Interviewer: The target is the small subunit of exodeoxyribonuclease 7 from Actinomycetota: MTDERPFEELQRDLDDIVARLERGDVPLDEALMLWQRGEDLYRACAERLEQAELRIEELREAREACEDDTAARER

The starting binder is an antibody Fv: VH: DVQLVESGGGLVQPGGSRKLSCAASGFTFSNFSMHWVRQAPEMGLEWVAYIRYDGSIKYYGDTVKGRFTISRDNPKNTLFLQMTSLRSEDTAMYYCARGGPFPGKMGFGLLYWGQGTSVTVSS VL: NIMLTQSPSSLAVSAGERVTMSCKSTQSRLPSRLLKLLLAWYQQKPGQSPKLLIYWASKRASGVPDRFTGSGSGTDFTLTINSVQPEDLAVYYCHQLYLRSTFGGGTKLEIK

In silico complex, binder last:
């Protein structure tokens, strides 16, 4: 999924889908559609968080490499 | 009745390859995302792979990424796991599993599981 | 990576006793509400495939006895069995279902 909406909006849409499914007042075919959309949304949320974690790790590694190079030059 | 039947396990040498199948029946297979989960002897459960209901999205566990490929043939109601570069730590019972929805309850759990197929990687 | 830590690793109780087991996420950036939605509990009896007990952290799957109760939020979740029965002998796993979904290490329950 390449959903560009803010993370909080994706999370709110997911919560709404879950609330509708929990009430159980929709026909089975509609419930299947909602479940599929809910699955796509929670994976989009998780993917967003994974990308943020990877970016943070890249920044940490770049900082550590810079610090190591500085230390080596000073020796 | 929803049924998932795994097959294709067996003994394989390290570095070898194996393709597992999971035959689905009792539901419209192409509507549901599918998973592979494995369990090494006397160990806990380890999630292996996920595939979206239309095959467009796949995710893998870190221990198998790059070596295993999940795929599906929706017209034939069959899920696959192609395993390559097998290692001794890949020895496990392999389960296929389907998530919801299920009648009366709608959740993001793995409700239906097969009985598993055993893969043993040994020289 | 998100890790799920279950405790205790094993326990033994008499039939009729109350059992509580824990599942904790140790490193999670997922919002608490989403963690709850993706948290499930499974029962695996000896020689059997896993069986879904609880989804959305607290909802019982169809056919699961009401003695099984899931609770918790944030990073801390519990499974409680009120008045354990002999047939509850199993290993219990928590699981969060997302990109790289994660099972906990399991809690083995034995009945004296």
């Amino acid at each position: 999924m390449t959903d560009e909406r803010p993370f909080e909006e994706l999370q709110r849409d997911l919560d709404d889908i879950v609330a509708r499914l929990e009430r159980g007042d929709v026909p089975l075919d509609e419930a299947l559609m909602l479940w599929q959309r809910g699955e796509d949304l929670y994976r989009a949320c998780a993917e967003r968080l994974e990308q943020a974690e990877l970016r943070i790790e890249e920044l940490r590694e770049a900082r550590e490499a810079c610090e190591d190079d500085t230390a080596a030059r000073e020796r | 009745d929803v049924q998932l039947v795994e097959s294709g396990g067996g003994l394989v040498q390290p570095g070898g390859s194996r393709k597992l199948s999971c035959a689905a029946s009792g539901f419209t297979f192409s509507n549901f995302s599918m998973h592979w989960v494995r369990q090494a002897p006397e160990m806990g459960l380890e999630w292996v792979a996920y595939i979206r209901y239309d095959g467009s999205i796949k995710y893998y566990g870190d221990t198998v990424k790059g070596r295993f490929t999940i795929s599906r043939d929706n017209p034939k109601n069959t899920l696959f796991l192609q395993m390559t570069s097998l290692r001794s730590e890949d020895t496990a019972m392999y389960y296929c599993a389907r998530g919801g929805p299920f009648p009366g309850k709608m959740g993001f759990g793995l409700l239906y599981w097969g009985q598993g197929t055993s893969v043993t990687v040994s020289s | 990576n998100i890790m799920l830590t279950q405790s205790p690793s094993s326990l033994a109780v008499s039939a009729g006793e109350r059992v509580t087991m824990s599942c904790k996420s140790t490193q999670s950036r997922l919002p608490s509400r989403l963690l709850k939605l993706l948290l499930a509990w499974y029962q695996q009896k000896p020689g059997q495939s896993p069986k879904l007990l609880i989804y959305w952290a607290s909802k019982r799957a169809s056919g699961v006895p009401d003695r099984f109760t899931g609770s918790g939020s944030g990073t801390d979740f519990t499974l409680t069995i009120n008045s354990v029965q002999p047939e509850d002998l199993a290993v219990y796993y928590c699981h969060q279902l997302y990109l790289r979904s994660t099972f906990g290490g399991g809690t083995k329950l034995e009945i004296k």

Where do they meet?

Designer: On the target's helices, where hydrophobic residues such as Leu14, Leu32, Trp35 and Tyr42 mix with acidic ones such as Asp15, Glu39, Asp40 and Glu50. Antibody residues carry HC for heavy chain or LC for light chain, numbered sequentially along each; unlabelled residues are the target's. Every structure and effect on binding here comes from computation, not experiment.

Interviewer: The first trial is HC p.Tyr50Lys + HC p.Gly100Asn + LC p.Arg33Lys. HC Tyr50 rests against Glu39 and Arg43, HC Gly100 grazes Trp35, and LC Arg33 forms a salt bridge with Asp15. Would binding be unaffected?

Designer: No, predicted binding drops. The variant has no reliable placement on the target, so I cannot single out a replacement. The start remains the running best.

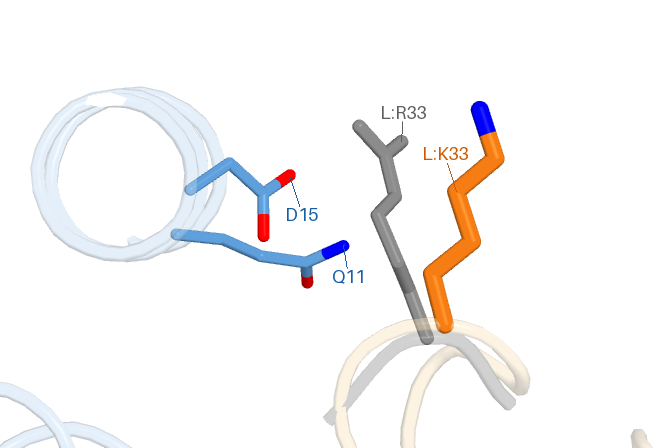
LC p.Arg33Lys near Gln11 and Asp15, overlaid on the earlier pose, with the old side chain gray, the new one orange and target residues blue. Dashes in these pictures mark polar contacts in a single prediction; the text counts only contacts that most of the models share.

Interviewer: Take HC p.Arg52Ile + HC p.Gly100Val + LC p.Leu37Ile. HC Arg52 pairs with Asp40, HC Gly100 skims Trp35, and LC Leu37 meets Leu14 and Val18. Is affinity likely to rise or fall?

Designer: It is predicted to fall, with no dependable pose. Isoleucine cannot form the salt bridge to Asp40, which may contribute.

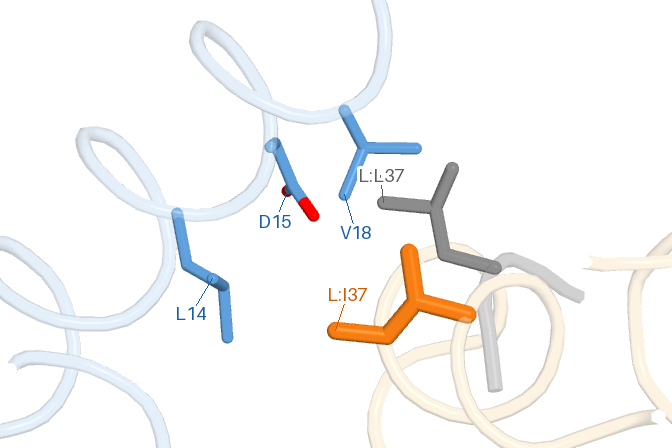
LC p.Leu37Ile with Leu14, Asp15 and Val18.

Interviewer: In HC p.Ser33Gln + LC p.Lys59Ile + LC p.Tyr98Phe, the old residues respectively hydrogen-bond to Glu39, pair with Glu22 and touch Ala46. Upgrade or downgrade?

Designer: A predicted downgrade. All three alter polar groups, but the binding geometry is too uncertain to say which matters.

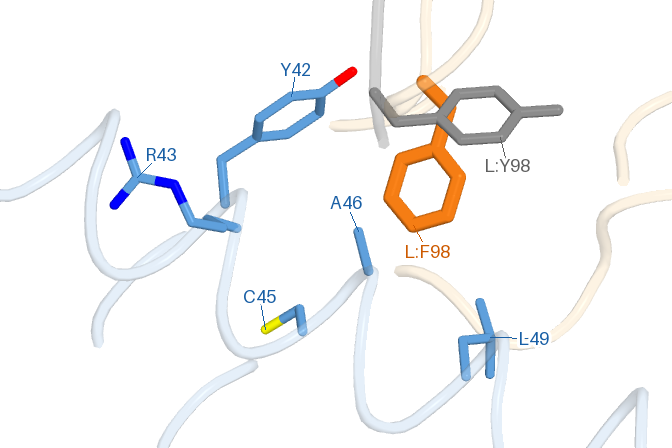
LC p.Tyr98Phe with Tyr42, Arg43, Ala46 and Leu49.

Interviewer: HC p.Ser33Leu + HC p.Tyr50Asp + HC p.Ile57Tyr changes two neighbours of Glu39, plus HC Ile57, which brushes Met1. Does the target get a stronger partner?

Designer: No, a weaker one is expected, and no pose is convincing. Removing a hydroxyl and adding negative charge beside Glu39 could both be unfavorable.

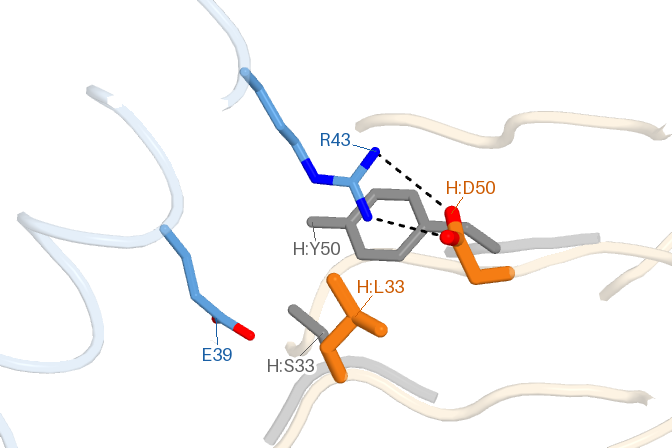
HC p.Tyr50Asp and HC p.Ser33Leu with Glu39 and Arg43.

Interviewer: Consider HC p.Tyr50Leu + HC p.Ile57Tyr + LC p.Arg29Gln. HC Tyr50 lies against Glu39 and Arg43, HC Ile57 hardly reaches Met1, and LC Arg29 sits near the similarly charged Arg60. Is binding preserved, improved or reduced?

Designer: Reduced in the prediction, without a trustworthy pose. Any relief of repulsion seems insufficient. Every variant replacing HC Tyr50 has lost, though always with other changes aboard.

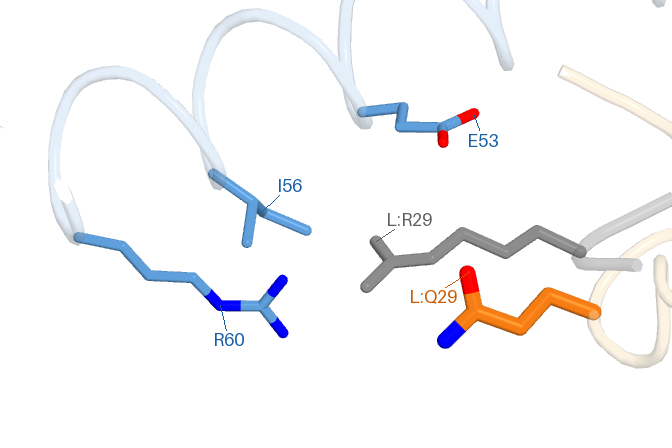
LC p.Arg29Gln, overlaid on the earlier pose, with Glu53, Ile56 and Arg60.

Interviewer: LC p.Trp56Lys replaces a CDR-L2 ring lying against Val18 and Glu22. Would that leave binding unchanged?

Designer: No, modelled binding drops, and the placement is uncertain. Lysine could in principle pair with Glu22, but the broad ring probably covers this patch better.

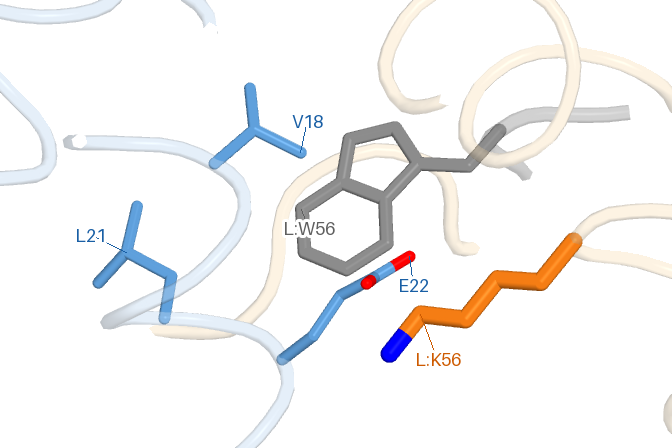
LC p.Trp56Lys with Val18, Leu21 and Glu22.

Interviewer: Assess HC p.Ser33Leu + HC p.Phe108Ile + LC p.Leu99Met. HC Ser33 bonds to Glu39, HC Phe108 nestles among Trp35, Gly38, Glu39 and Tyr42, and LC Leu99 meets Ala46, Glu47 and Glu50.

Designer: It likely loses affinity, and no clear pose emerges. Isoleucine may fill the aromatic site poorly, though its effect is not isolated.

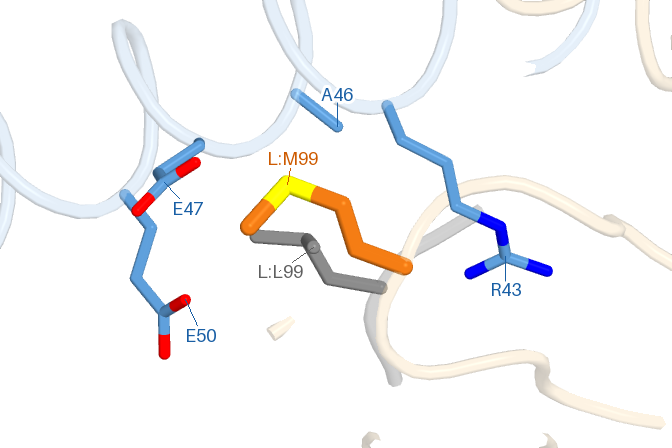
LC p.Leu99Met, overlaid on the earlier pose, with Arg43, Ala46, Glu47 and Glu50.

Interviewer: With HC p.Tyr53Ser + LC p.Leu30His + LC p.Pro31Gly, the old contacts are to Gln36, to Leu49, and to Phe7 and Gln11, respectively. Is that a step up or down?

Designer: Down, by prediction, with the arrangement unresolved. Glycine in place of proline may loosen CDR-L1, and all three give up nonpolar surface.

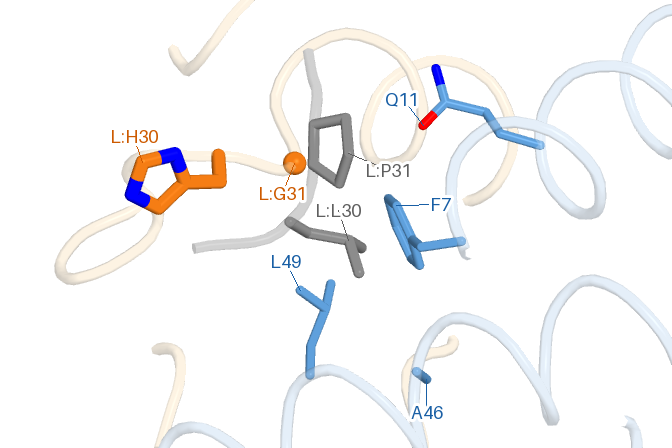
LC p.Leu30His and LC p.Pro31Gly, overlaid on the earlier pose, with Phe7, Gln11, Ala46 and Leu49.

Interviewer: Now HC p.Asn31Asp + HC p.Gly99Phe + LC p.Leu34Ile. HC Asn31 touches Leu32 and bonds to Gln36 through the backbone. HC Gly99 grazes Trp35, and LC Leu34 skims Leu14, Tyr42 and Cys45. A stronger partner?

Designer: Yes, a stronger predicted partner, and the new running best. HC Asp31 keeps the old contacts, HC Phe99 settles against Trp35 and Glu39, and LC Ile34 fits against Gln11, Leu14 and Cys45. Elsewhere, HC Tyr53 gains a hydrogen bond to Asp40, and LC Arg29 no longer sits by Arg60. Filling loose spots plausibly helps, but the credit cannot be divided.

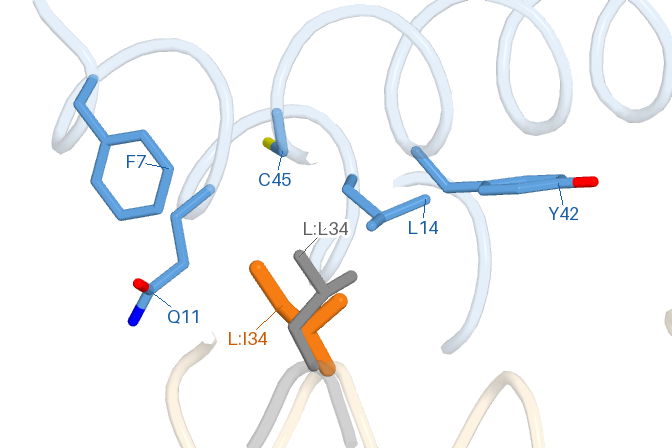
LC p.Leu34Ile with Gln11, Leu14, Tyr42 and Cys45.

Interviewer: HC p.Arg52Tyr + HC p.Gly107Ile + LC p.Arg33His replaces the salt-bridge partners of Asp40 and Asp15, and a glycine just touching Trp35. How does binding respond?

Designer: It is sharply reduced in the model, with no credible pose. Giving up both charge pairs may be costly, and isoleucine may also strain CDR-H3.

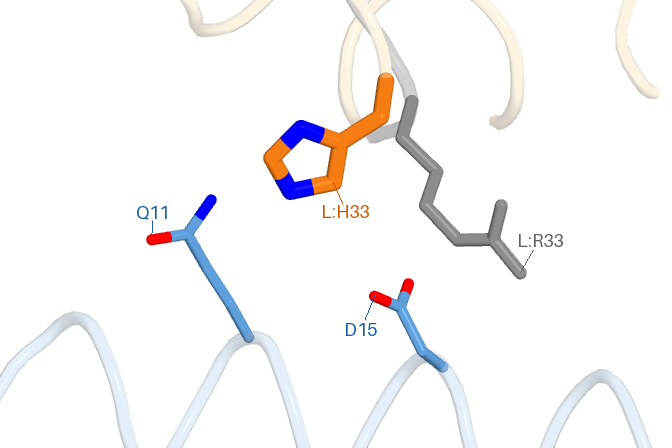
LC p.Arg33His with Gln11 and Asp15.

Interviewer: HC p.Tyr53Arg changes a CDR-H2 residue that leans on Gln36 and hydrogen-bonds to Asp40. Is binding indifferent to that?

Designer: No, predicted binding rises, and this becomes the running best. The arginine keeps the Gln36 contact and forms salt bridges with Glu39 and Asp40. This replacement earns the credit alone, probably because its positive charge complements the acidic pair.

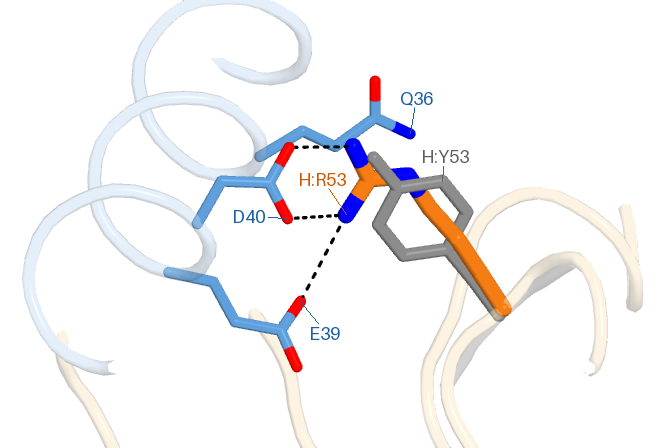
HC p.Tyr53Arg with Gln36, Glu39 and Asp40.

Interviewer: Assess HC p.Gly107Leu + LC p.Arg33Thr + LC p.Leu35Arg. HC Gly107 now makes a backbone hydrogen bond with Trp35, LC Arg33 pairs with Asp15, and LC Leu35 has no consistent contact.

Designer: Predicted affinity roughly holds, so the running best stays. HC Leu107 retains the backbone bond, LC Thr33 only brushes Gln11 and Asp15, and LC Arg35 stays uninvolved. The Asp15 salt bridge appears dispensable here, perhaps offset by new CDR-L3 contacts with Arg43.

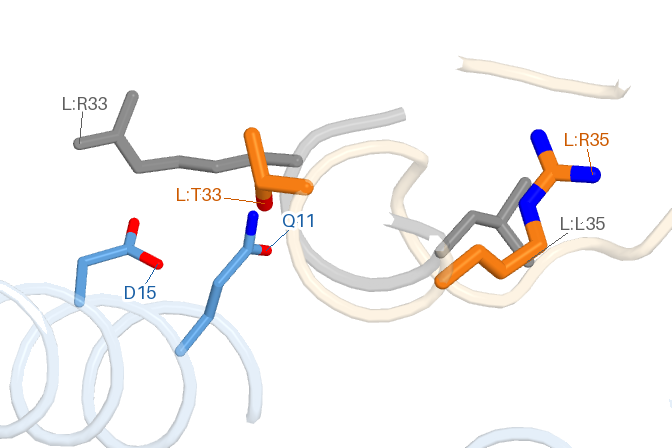
LC p.Arg33Thr and LC p.Leu35Arg with Gln11 and Asp15.

Interviewer: Next is HC p.Phe102Glu + LC p.Arg33Thr + LC p.Leu37Tyr. HC Phe102 has no lasting contact, LC Arg33 pairs with Asp15, and LC Leu37 meets Leu14 and Val18. Upgrade or downgrade?

Designer: A predicted upgrade, and all three carry forward. LC Tyr37 keeps Leu14 and Val18 while hydrogen-bonding to Asp15, and LC Thr33 bonds to Gln11. HC Glu102 makes no regular contact. LC Trp56 gains Leu21 and LC Tyr98 bonds to the Ala46 backbone, while LC Lys59 loses Glu22. Tyrosine may take over arginine's role at Asp15, though no variant tests it alone.

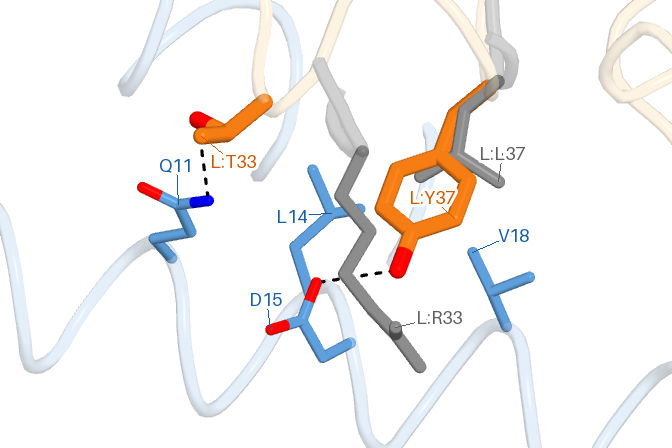
LC p.Leu37Tyr and LC p.Arg33Thr with Gln11, Leu14, Asp15 and Val18.

Interviewer: Does HC p.Asp31Glu + LC p.Ile34Val + LC p.Arg100Ile make a stronger partner than the running best? HC Asp31 contacts Leu32 and Gln36, LC Ile34 reaches Gln11, Leu14 and Cys45, and LC Arg100 pairs with Glu50.

Designer: No, a much weaker one is predicted. HC Glu31 loses Leu32, the shorter LC Val34 misses Cys45, and LC Ile100 gives up the salt bridge. The HC Tyr50 bond to Glu39 and the LC Tyr98 bond to Ala46 also go. These losses probably add up.

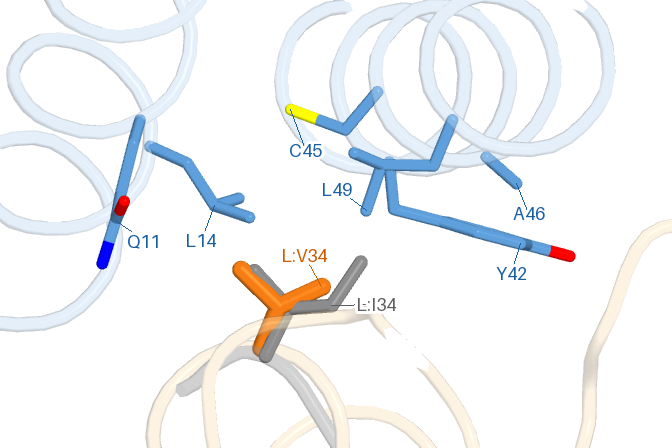
LC p.Ile34Val with Gln11, Leu14, Tyr42 and Cys45.

Interviewer: Take HC p.Phe99Trp + HC p.Gly100Ile + LC p.Tyr98Asn. HC Phe99 touches Trp35, Glu39 and Tyr42, HC Gly100 skims Trp35, and LC Tyr98 bonds to the Ala46 backbone while covering Ala46 and Leu49. Preserved, improved or reduced?

Designer: Greatly reduced, as computed. HC Trp99 keeps only Trp35, HC Ile100 gains nothing, and LC Asn98 makes only glancing contacts. Extra bulk may distort CDR-H3, while asparagine seems too small to replace the ring.

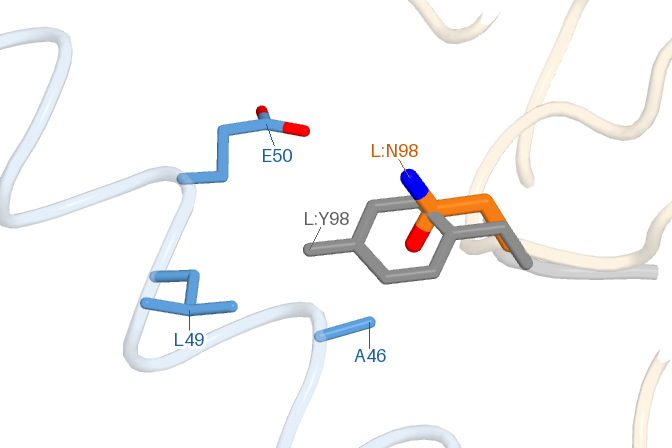
LC p.Tyr98Asn with Ala46, Leu49 and Glu50.

Interviewer: In HC p.Tyr59Arg + HC p.Gly100Ala + LC p.Tyr98Arg, HC Tyr59 starts hydrogen-bonded to Glu47, HC Gly100 beside Trp35, and LC Tyr98 against Ala46 and Leu49. Would binding stay level?

Designer: No, predicted binding drops steeply. HC Arg59 forms a salt bridge with Glu47, and LC Lys59 regains Glu22. But HC Ala100 has no stable contact, and LC Arg98 loses the ring's bond and close fit. Added charge pairs apparently cannot compensate.

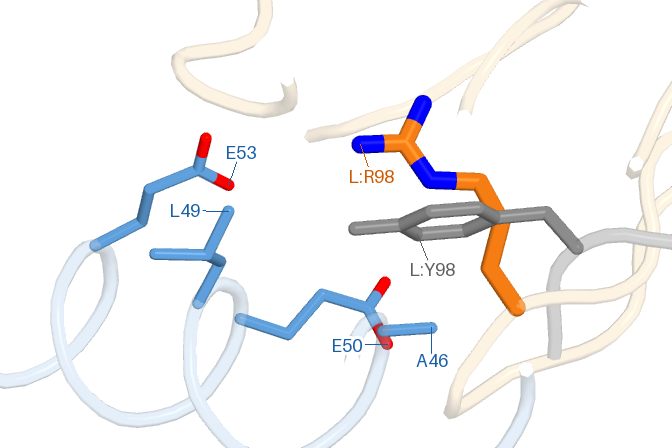
LC p.Tyr98Arg with Ala46, Leu49, Glu50 and Glu53.

Interviewer: Assess HC p.Gly100Arg, at that CDR-H3 position grazing Trp35.

Designer: It is expected to lose a great deal of affinity. The arginine still only skims Trp35, while HC Phe99 loses Glu39 and Tyr42, and HC Pro101 loses Leu32. Glycine probably permits a loop shape that seats its neighbours. That fits every variant replacing it faring worse, though only this one isolates the position.

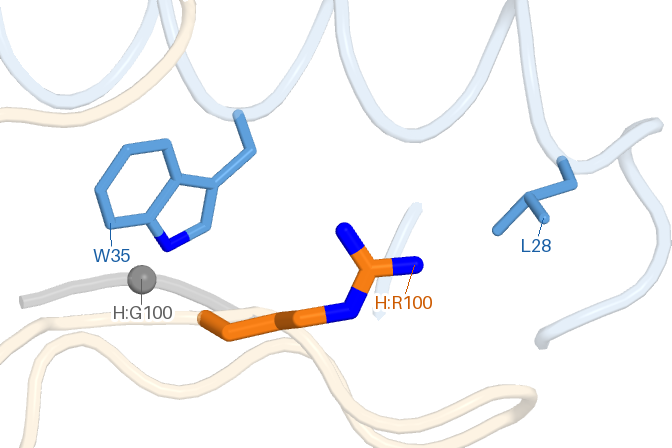
HC p.Gly100Arg with Leu28 and Trp35.

Interviewer: Which design is best overall?

Designer: The one carrying HC p.Asn31Asp + HC p.Tyr53Arg + HC p.Gly99Phe + HC p.Phe102Glu + LC p.Arg33Thr + LC p.Leu34Ile + LC p.Leu37Tyr. Its predicted binding is far better than the start's, with moderate confidence in the interface.

Its sequence is: VH: DVQLVESGGGLVQPGGSRKLSCAASGFTFSDFSMHWVRQAPEMGLEWVAYIRRDGSIKYYGDTVKGRFTISRDNPKNTLFLQMTSLRSEDTAMYYCARFGPEPGKMGFGLLYWGQGTSVTVSS VL: NIMLTQSPSSLAVSAGERVTMSCKSTQSRLPSTILKYLLAWYQQKPGQSPKLLIYWASKRASGVPDRFTGSGSGTDFTLTINSVQPEDLAVYYCHQLYLRSTFGGGTKLEIK

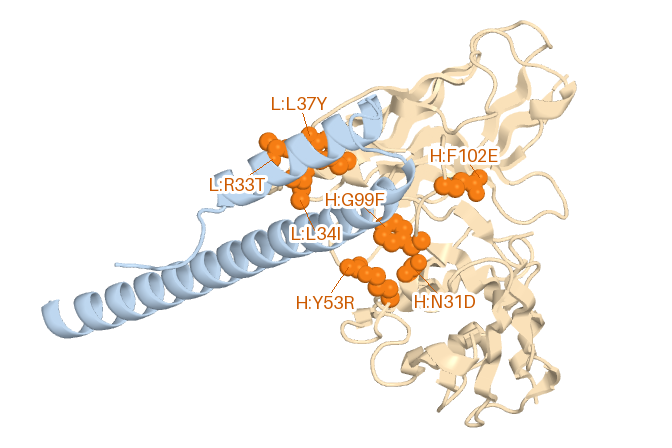
The whole final complex, with the target pale blue, the binder pale orange and side chains that differ from the start as orange spheres.

Interviewer: What does this target want from a binder?

Designer: The predictions favor aromatic rings at HC Phe99 and HC Phe108 around Trp35 and Tyr42, with HC Gly100 left small. They favor positive charge facing Glu39 and Asp40 from HC Arg52 and HC Arg53, supported by hydroxyls at HC Ser33 and HC Tyr50.

On the light chain, they favor LC Ile34, LC Tyr37 and LC Trp56 covering the Leu14, Val18 and Leu21 stretch, with hydrogen-bond partners for Gln11 and Asp15. LC Tyr98 suits Ala46 and Leu49, and LC Arg100 suits Glu50.

They disfavor replacing HC Gly100 and trading well-seated rings for charges merely because acidic residues lie nearby. The firmest evidence concerns HC Arg53, HC Gly100 and LC Trp56, the positions changed alone; the rest is inferred from contacts and combined replacements.